# Fitting a nanobody to a YdhG-like protein

A surface that mixes charges with aromatic rings poses an awkward chemical problem. A binder has to cover the rings while finding partners for the polar groups it takes out of water. Our target, a bacterial YdhG-like domain-containing protein, offers such a site, with tyrosines and histidines set among acidic and basic side chains.

Target sequence: MKESAYKEVQVFIEKLGNTDSVKHQIIEASRRLVFENYPNAAERMMYGGILFSLEEDFGGVFAYKNHVSFEFSIGYQFNDPEKLLEGNGKYRRHVKIRCLDEVKTKKLDFFVKQAQMDDQ

Starting nanobody: EVKLVESGGGLVQPGGSLRLSCAASGFTYPVDLDGWYRQTPGKQRDLVADILSGGRTIYGDSVKGRFTISRDNTKNTVYLQMNSLKPEDTAVYYCAREVRIGEEFEYYWGQGTQVTVSS

Predicted starting complex, target first:
């Protein structure tokens, strides 16, 4: 994964790489999926994780004690036939990823493709 | 401890305008969204407008183009500008706030303010 143009994000990624290899791999895989789908997306640090935006915030990836979560700002309306999305918010949903294989088995790319919604 | 207080309701003629305010206090968790809902007797609360932490707004179909939600973070206050009011807009208006607690969310309501649109 290429370096971030945003200093605070790059510092966070490098620190995580030195302290927790599994979460580092998951976050880098998540960033790769975001930028492959949305090459012009911006990223910034927020709430201890990385928030992604185009015109609006659409998602973010957060390291917790025992997992990484990828959140979606309007995940409530996503197609989710396997019921993989979690969350009790009105609009916001997430997936919890505990190992690198779960990036694929929890269909992160499938949801990332839905994350940029212009649902007027 | 946490508190949402609506103000700005009242009696107004059809076609008129009102601005509702919702003052928030005592919240220590990050705000995920603020919103306005309304209720008439015997019915459930209907969405009027939500504003998400990133600024995205979502409106109920019956108020699109007439109502505008906004937020002033320096005053911790959420506003609803209501223009072109109709008798059908008569209701008790509630503000609401959803806060983030880790990966879960908690929802809080104000006490409500009456808006009456009548000639």
């Amino acid at each position: 994964m290429k370096e971030s143009a945003y200093k605070e994000v790059q510092v966070f990624i490098e620190k995580l790489g030195n302290t927790d290899s599994v979460k580092h791999q998951i976050i880098e895989a998540s960033r790769r999926l975001v930028f492959e789908n949305y090459p012009n997306a911006a990223e910034r640090m927020m709430y201890g994780g990385i928030l992604f935006s185009l015109e609006e915030d659409f998602g973010g990836v957060f390291a917790y004690k025992n997992h990484v979560s990828f959140e979606f700002s309007i995940g409530y309306q996503f197609n989710d036939p396997e019921k993989l999305l979690e969350g009790n918010g009105k609009y916001r949903r997430h997936v919890k990823i505990r190992c690198l294989d779960e990036v694929k088995t929890k269909k992160l790319d499938f949801f990332v493709k839905q994350a940029q919604m212009d649902d007027q | 401890e946490v508190k949402l207080v609506e103000s700005g309701g009242g009696l107004v003629q059809p076609g008129g305008s009102l601005r509702l305010s919702c003052a928030a206090s005592g919240f220590t968790y990050p705000v995920d969204l603020d919103g306005w809902y309304r209720q008439t007797p015997g019915k459930q609360r209907d969405l009027v407008a939500d504003i998400l932490s990133g600024g995205r707004t979502i409106y109920g179909d019956s108020v699109k183009g007439r109502f505008t939600i906004s937020r002033d973070n320096t005053k911790n206050t959420v506003y609803l500008q209501m223009n072109s009011l109709k008798p059908e807009d008569t209701a008790v208006y509630y503000c609401a706030r959803e806060v983030r607690i880790g990966e879960e969310f908690e929802y809080y309501w104000g006490q409500g303010t009456q808006v009456t649109v009548s000639s």

All structures and outcomes here are a model's predictions, plausible but untested by experiment. Each round alters the incumbent, the best design so far. Changes are always to the binder, and numbering runs sequentially along each chain rather than by an antibody scheme.

## The CDR1 edge

Round 1 tries Val31Pro, which the model finds less likely to bind. The valine only grazes target Tyr47, and proline keeps no steady contact, although binder Leu33 gains packing against target Lys90. These contacts hardly explain the decline; proline may restrict the shape of CDR1. Valine stays.

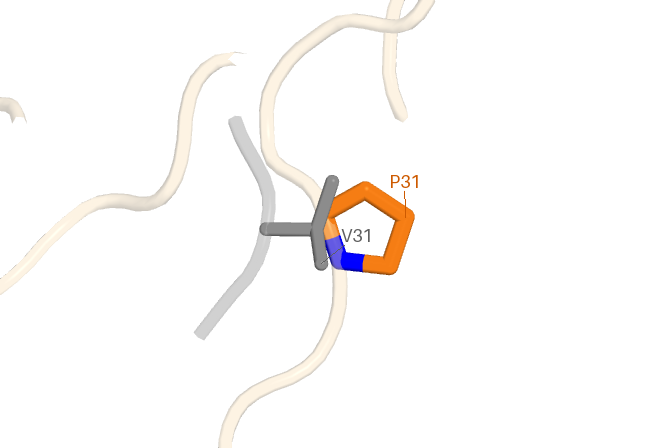
Val31Pro, with the old side chain in gray and the new in orange; target residues, blue in other close-ups, are too distant to appear. Throughout, dashed lines are the polar contacts of just the one model drawn; the text goes by what most predictions agree on, which may be fewer bonds.

## The CDR3 tip and the target's strands

Round 2 makes Glu103Pro, and predicted binding becomes far less likely. The glutamate lies against target Tyr64 and His94, hydrogen-bonds to His67, Ser69 and His94, and forms a salt bridge with Lys96. Proline has neither charge nor a polar side chain, and merely brushes Tyr64.

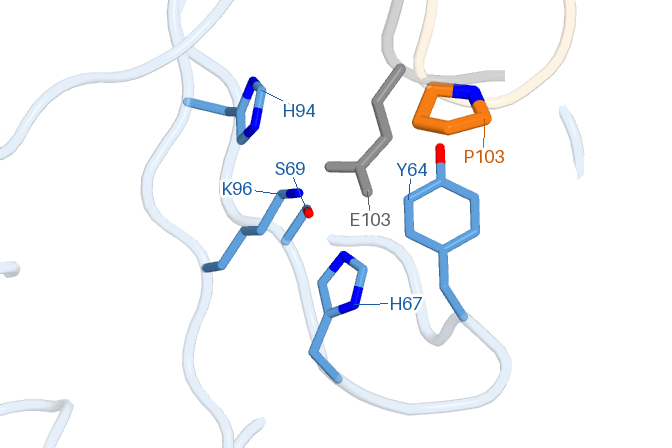
Glu103Pro beside target Tyr64, His67, Ser69, His94 and Lys96.

With Glu103Gly in round 3, the design is again far less likely to bind, by the model. No reliable bound arrangement emerges, so there are no new contacts to read. Glycine removes the side chain and loosens the backbone, and either could matter.

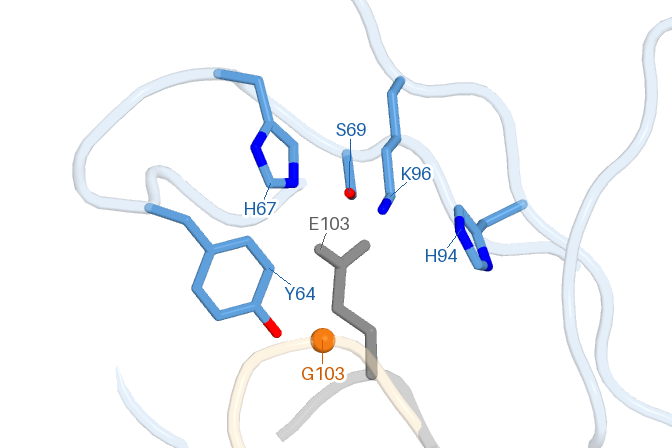
Glu103Gly with target Tyr64, His67, Ser69, His94 and Lys96.

Round 4, Glu103Gln, lowers the modelled chance of binding. Glutamine keeps the packing with target Tyr64 and the hydrogen bond to His67, but loses Ser69, His94 and Lys96. Binder Glu98 also comes away from target Gly89. Since glutamine is nearly glutamate's shape, the charged carboxylate appears to matter. The starting design remains the incumbent.

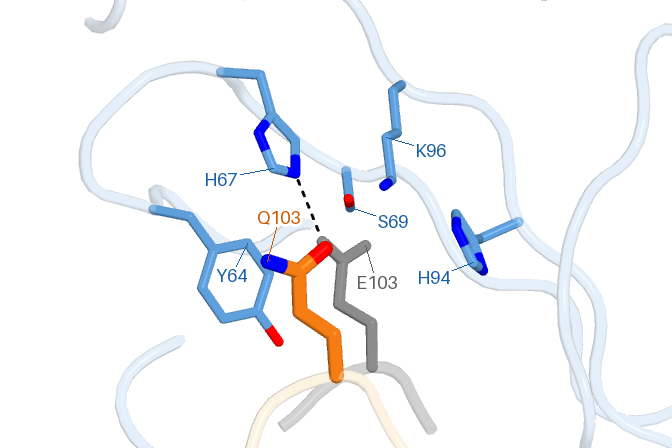
Glu103Gln facing target Tyr64, His67, Ser69, His94 and Lys96.

## CDR2 and CDR3 along the target's loops

Round 5 pairs Arg56Leu+Phe105Ile, giving a design the model considers less likely to bind. In CDR2, arginine's packing against target Glu56 and Ile74 gives way to a backbone hydrogen bond to that glutamate. In CDR3, isoleucine stays with target Asn88 and Gly89 but loses phenylalanine's contact with Arg92. Either change could be responsible, and both are dropped.

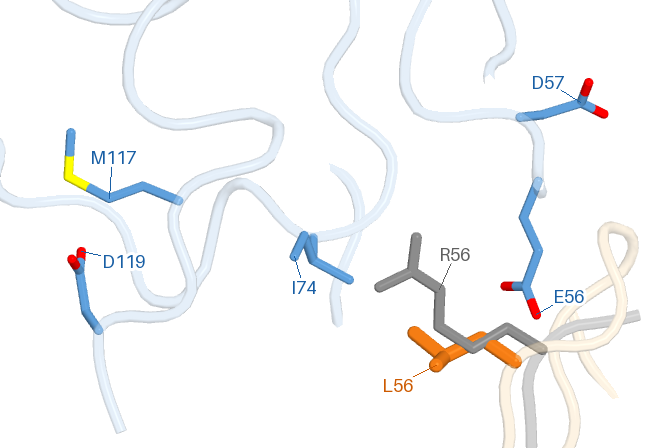
Arg56Leu near target Glu56, Asp57 and Ile74.

Asp50Glu, in round 6, also makes binding less likely in the model. Both acids, at this CDR2 position, form a salt bridge with target Lys90 and pack against and hydrogen-bond to Tyr91. Glutamate even adds packing with Lys90, while binder Glu98 loses target Gly89. The contacts give no clear explanation, though the longer side chain may fit less comfortably.

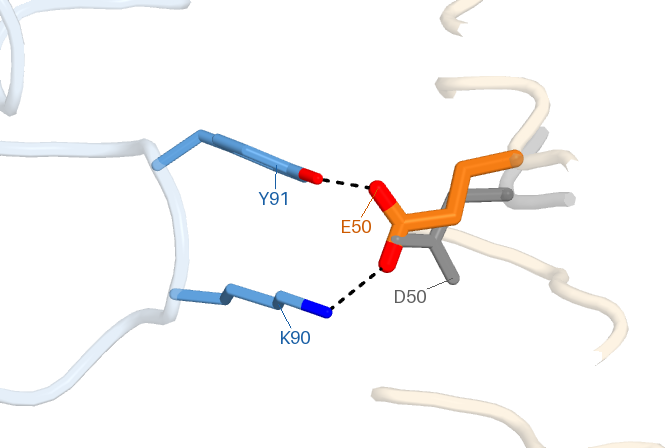
Asp50Glu with target Lys90 and Tyr91.

Round 7 introduces Arg100His in CDR3, and the computed likelihood of binding falls sharply. Arginine forms a salt bridge with target Glu71, despite sitting near the target's positive Arg92. The shorter, mostly neutral histidine loses that bridge and only skims Arg92. Binder Glu103 and Phe105 lose hydrogen bonds too, suggesting that the arginine helps position the loop.

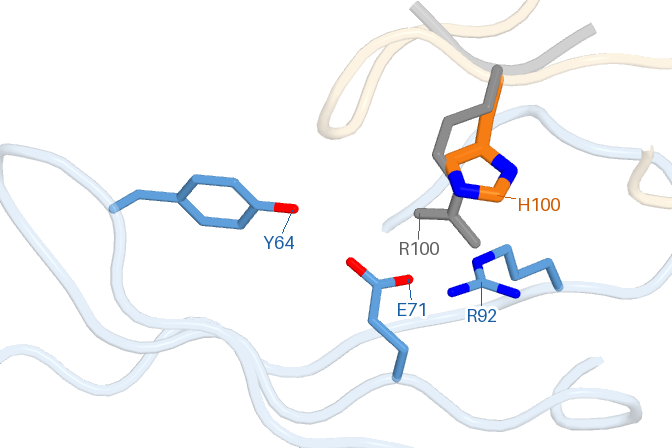
Arg100His among target Tyr64, Glu71 and Arg92.

Round 8 combines Val31Phe+Phe105Thr. The model rates it more likely to bind, and it becomes the incumbent. Position 31 still only grazes target Tyr47. Threonine keeps the backbone bond to target Asn88 and the packing with Gly89, gives up Arg92, and adds a side-chain hydrogen bond to Asn88. Binder Arg100 now rests against target Tyr47 and Arg92, and the backbone of binder Gly102 bonds to Arg92. A smaller residue at 105 may let CDR3 settle closer, but neither change is tested alone.

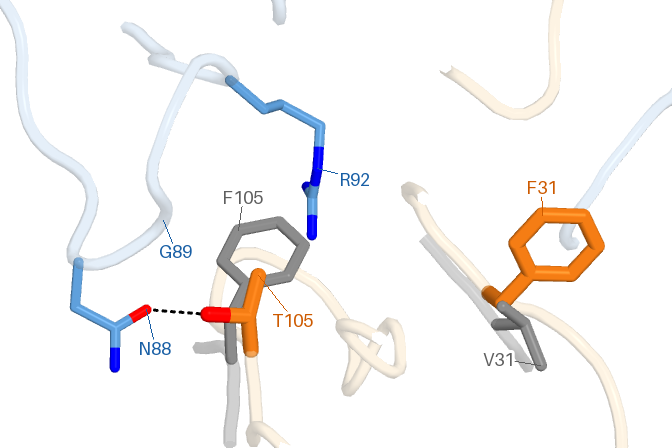
Val31Phe+Phe105Thr with target Asn88, Gly89 and Arg92.

## Around the CDR3 tip and CDR1

Round 9 tests Glu104Gln, leaving the design about as likely to bind, by the model. Both residues hydrogen-bond to target Asn88 and use their backbone to bond to Arg92, though neighbouring binder Glu103 loses its hydrogen bond to target His94. The charge at 104 seems dispensable here. The incumbent stands.

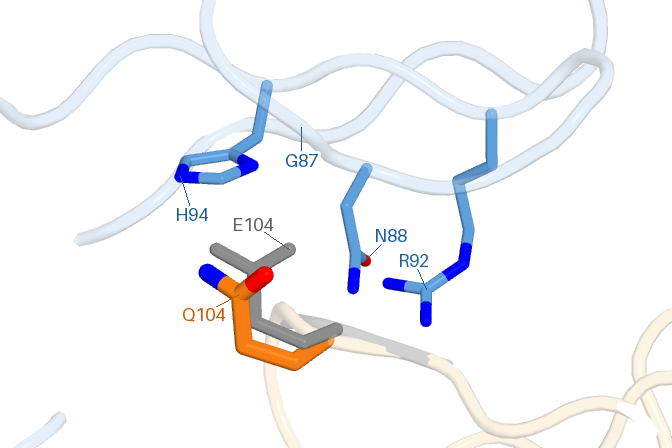
Glu104Gln alongside target Gly87, Asn88, Arg92 and His94.

Round 10 applies Glu103Pro to this incumbent, and the model judges binding less likely. Proline now packs against target Tyr64 and His94 and makes a backbone bond to Arg92, which may be why the penalty is milder than in round 2. It still cannot replace glutamate's hydrogen bonds to His67, Ser69 and His94.

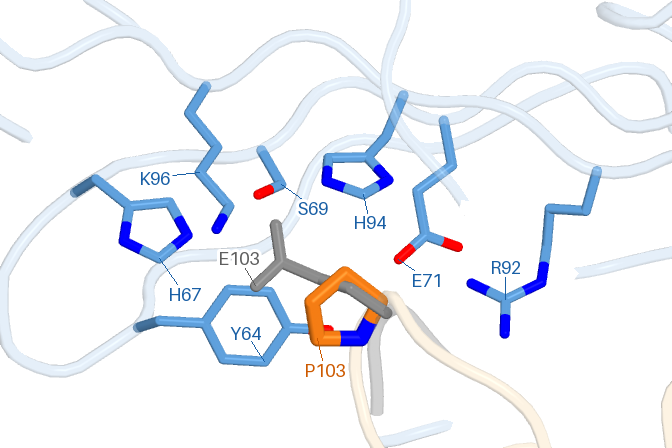
Glu103Pro amid target residues including Tyr64, His67, Ser69, Arg92 and His94.

In round 11, Pro30Gln makes no appreciable difference to the predicted chance of binding. Either side chain lies against target Tyr47, and the amide finds no hydrogen bond to the target. This CDR1 contact apparently does not require proline's ring, but proline is retained.

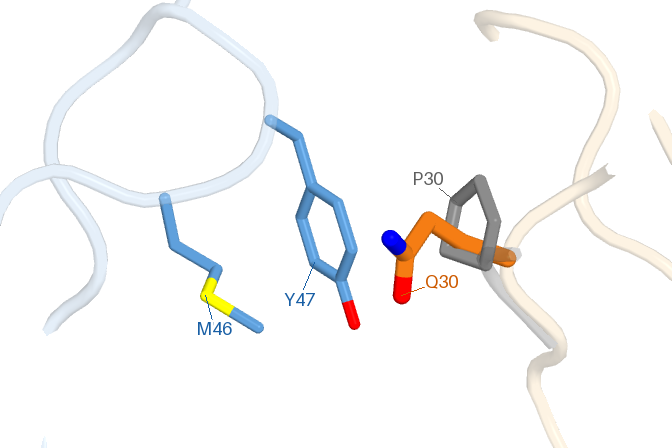
Pro30Gln next to target Met46 and Tyr47.

Round 12 joins Glu103Pro+Glu104Gln, and the modelled design is far less likely to bind. Position 103 loses all steady contact with the target. Gln104 hydrogen-bonds to target Asn88 but no longer holds Arg92 through its backbone. The pair fares worse than either change alone, perhaps because altering both neighbours unseats the tip.

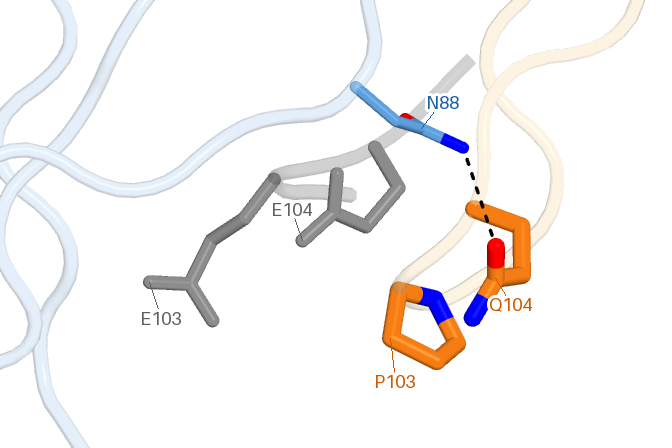
Glu103Pro+Glu104Gln near target Asn88, with the old binder laid onto the new pose.

## The base of CDR3

Round 13 brings Thr105Tyr+Tyr107Thr, which is less likely to bind in the model's view. The new tyrosine hydrogen-bonds to target Glu71 and packs against Asn88, Gly89 and Arg92, while position 107 loses a faint contact with Lys90. Meanwhile binder Asp32 and Arg100 stop packing against target Arg92, and binder Gly102 loses its bond to it. The ring may crowd its neighbours, though the paired change leaves that uncertain.

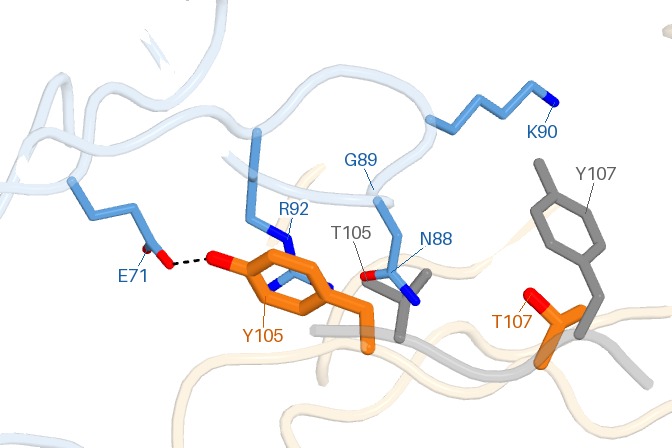
Thr105Tyr+Tyr107Thr with target Glu71, Asn88, Gly89, Lys90 and Arg92.

Round 14 tries Tyr107Lys, which raises the predicted likelihood of binding and is carried forward. Tyrosine only brushes target Lys90, and lysine has no steady target contact. The visible gain is indirect: binder Glu98 now packs against Lys90. The new lysine may influence how that glutamate sits, but the contacts explain little more.

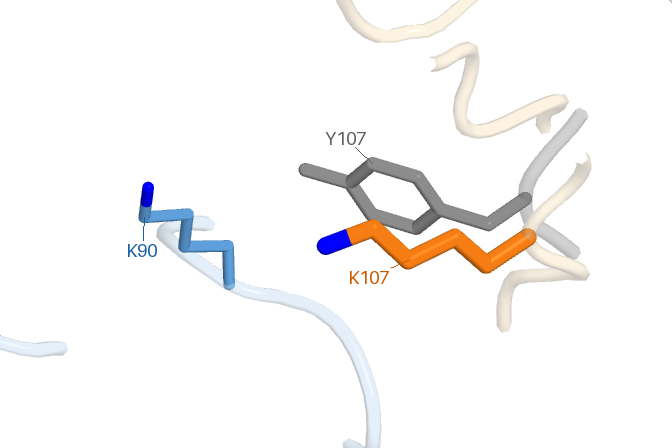
Tyr107Lys and target Lys90.

## Across the three CDRs

Round 15 makes Ile58Trp+Glu104Tyr, and by the model binding is about as likely as before. In CDR2, tryptophan keeps target Tyr91 and reaches Ile74. Tyrosine at 104 trades a hydrogen bond to target Asn88 for one to Glu86 and adds packing with Gly87 and His94. However, binder Arg56 and Glu98 lose packing against target Glu56 and Lys90, respectively. Gains and losses may cancel, and neither change is kept.

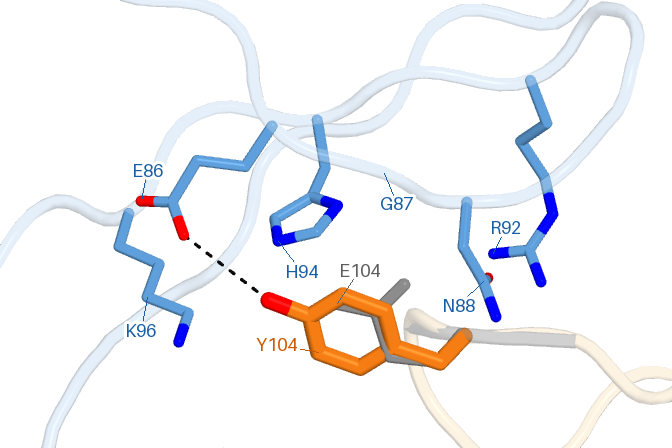
Glu104Tyr among target Glu86, Gly87, Asn88, Arg92, His94 and Lys96.

Arg100His returns in round 16 and leaves the design far less likely to bind, according to the model. Histidine packs against target Arg92 but gives up Tyr47 and the Glu71 salt bridge. Binder Gly102 and Glu104 lose hydrogen bonds as well, again suggesting that arginine supports the surrounding loop.

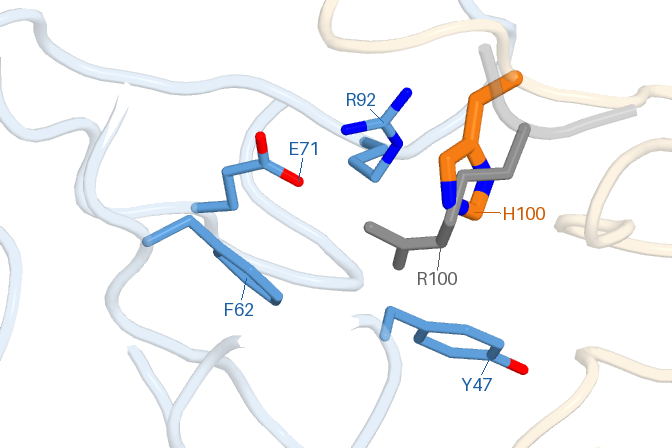
Arg100His with target Tyr47, Phe62, Glu71 and Arg92.

Round 17 tests Asp32Tyr+Glu103Ser, and the computed chance of binding drops. In CDR1, tyrosine packs against target Tyr91 and Arg92 and bonds to the backbones of Ser73 and Arg92, but aspartate's salt bridge to Arg92 is gone. Serine retains target Ser69 and His94 while losing Tyr64, His67 and the Lys96 bridge. The new neutral contacts apparently do not make up for the lost charge pairs.

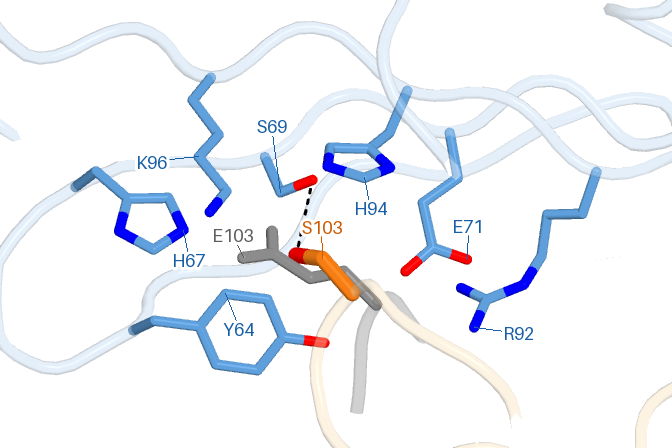
Glu103Ser facing target residues including Tyr64, His67, Ser69, His94 and Lys96.

Round 18 revisits Glu103Pro+Glu104Gln, which the model finds less likely to bind than the incumbent. This time glutamine preserves the contacts of position 104, and proline stays against target Tyr64 and His94, consistent with a smaller setback than in round 12. The missing bonds to His67, Ser69 and Lys96 are the probable cost.

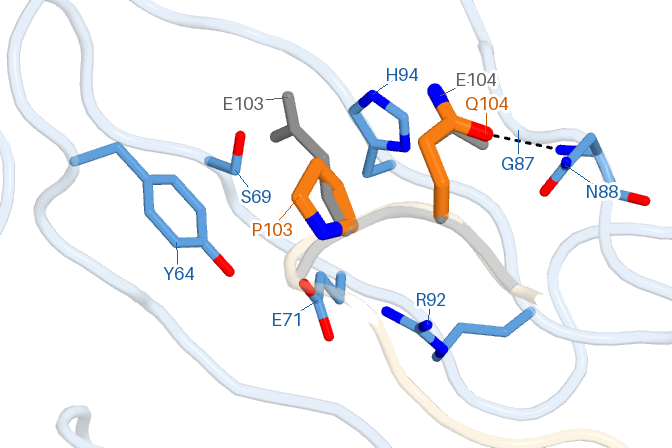
Glu103Pro+Glu104Gln with target residues including Tyr64, Ser69, Asn88, Arg92 and His94.

## The whole interface

The best design is the incumbent from round 14, carrying Val31Phe+Phe105Thr+Tyr107Lys. By the model, it is far more likely to bind than the starting nanobody.

Final sequence: EVKLVESGGGLVQPGGSLRLSCAASGFTYPFDLDGWYRQTPGKQRDLVADILSGGRTIYGDSVKGRFTISRDNTKNTVYLQMNSLKPEDTAVYYCAREVRIGEETEKYWGQGTQVTVSS

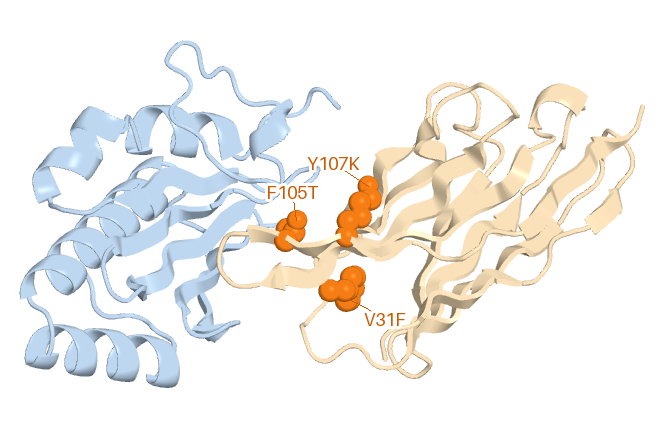
The final complex, with the target in pale blue, the binder in pale orange and side chains that differ from the start as orange spheres.

The predictions favor a binder whose CDR3 places long, charged side chains against the target's strands. Glutamate at 103 reaches target His67, Ser69 and Lys96, and arginine at 100 pairs with target Glu71. Every design that replaces either fares worse.

Along the target's loop from Asn88 to Arg92, the favored binder keeps aspartates at 32 and 50, opposite Arg92 and Lys90, and uses its Leu33, Leu52 and Ile58 to surround target Tyr91. Small, polar threonine at 105 does well in company with phenylalanine at 31, and lysine is preferred to tyrosine at 107. Binder positions 30 and 104 look more tolerant.

The model argues against proline at 31 or 103, other neutral residues at 103, histidine at 100 and a longer acid at 50. It also suggests caution with aromatic rings at 32 or 105, where extra contacts can come at the expense of existing interactions with target Arg92.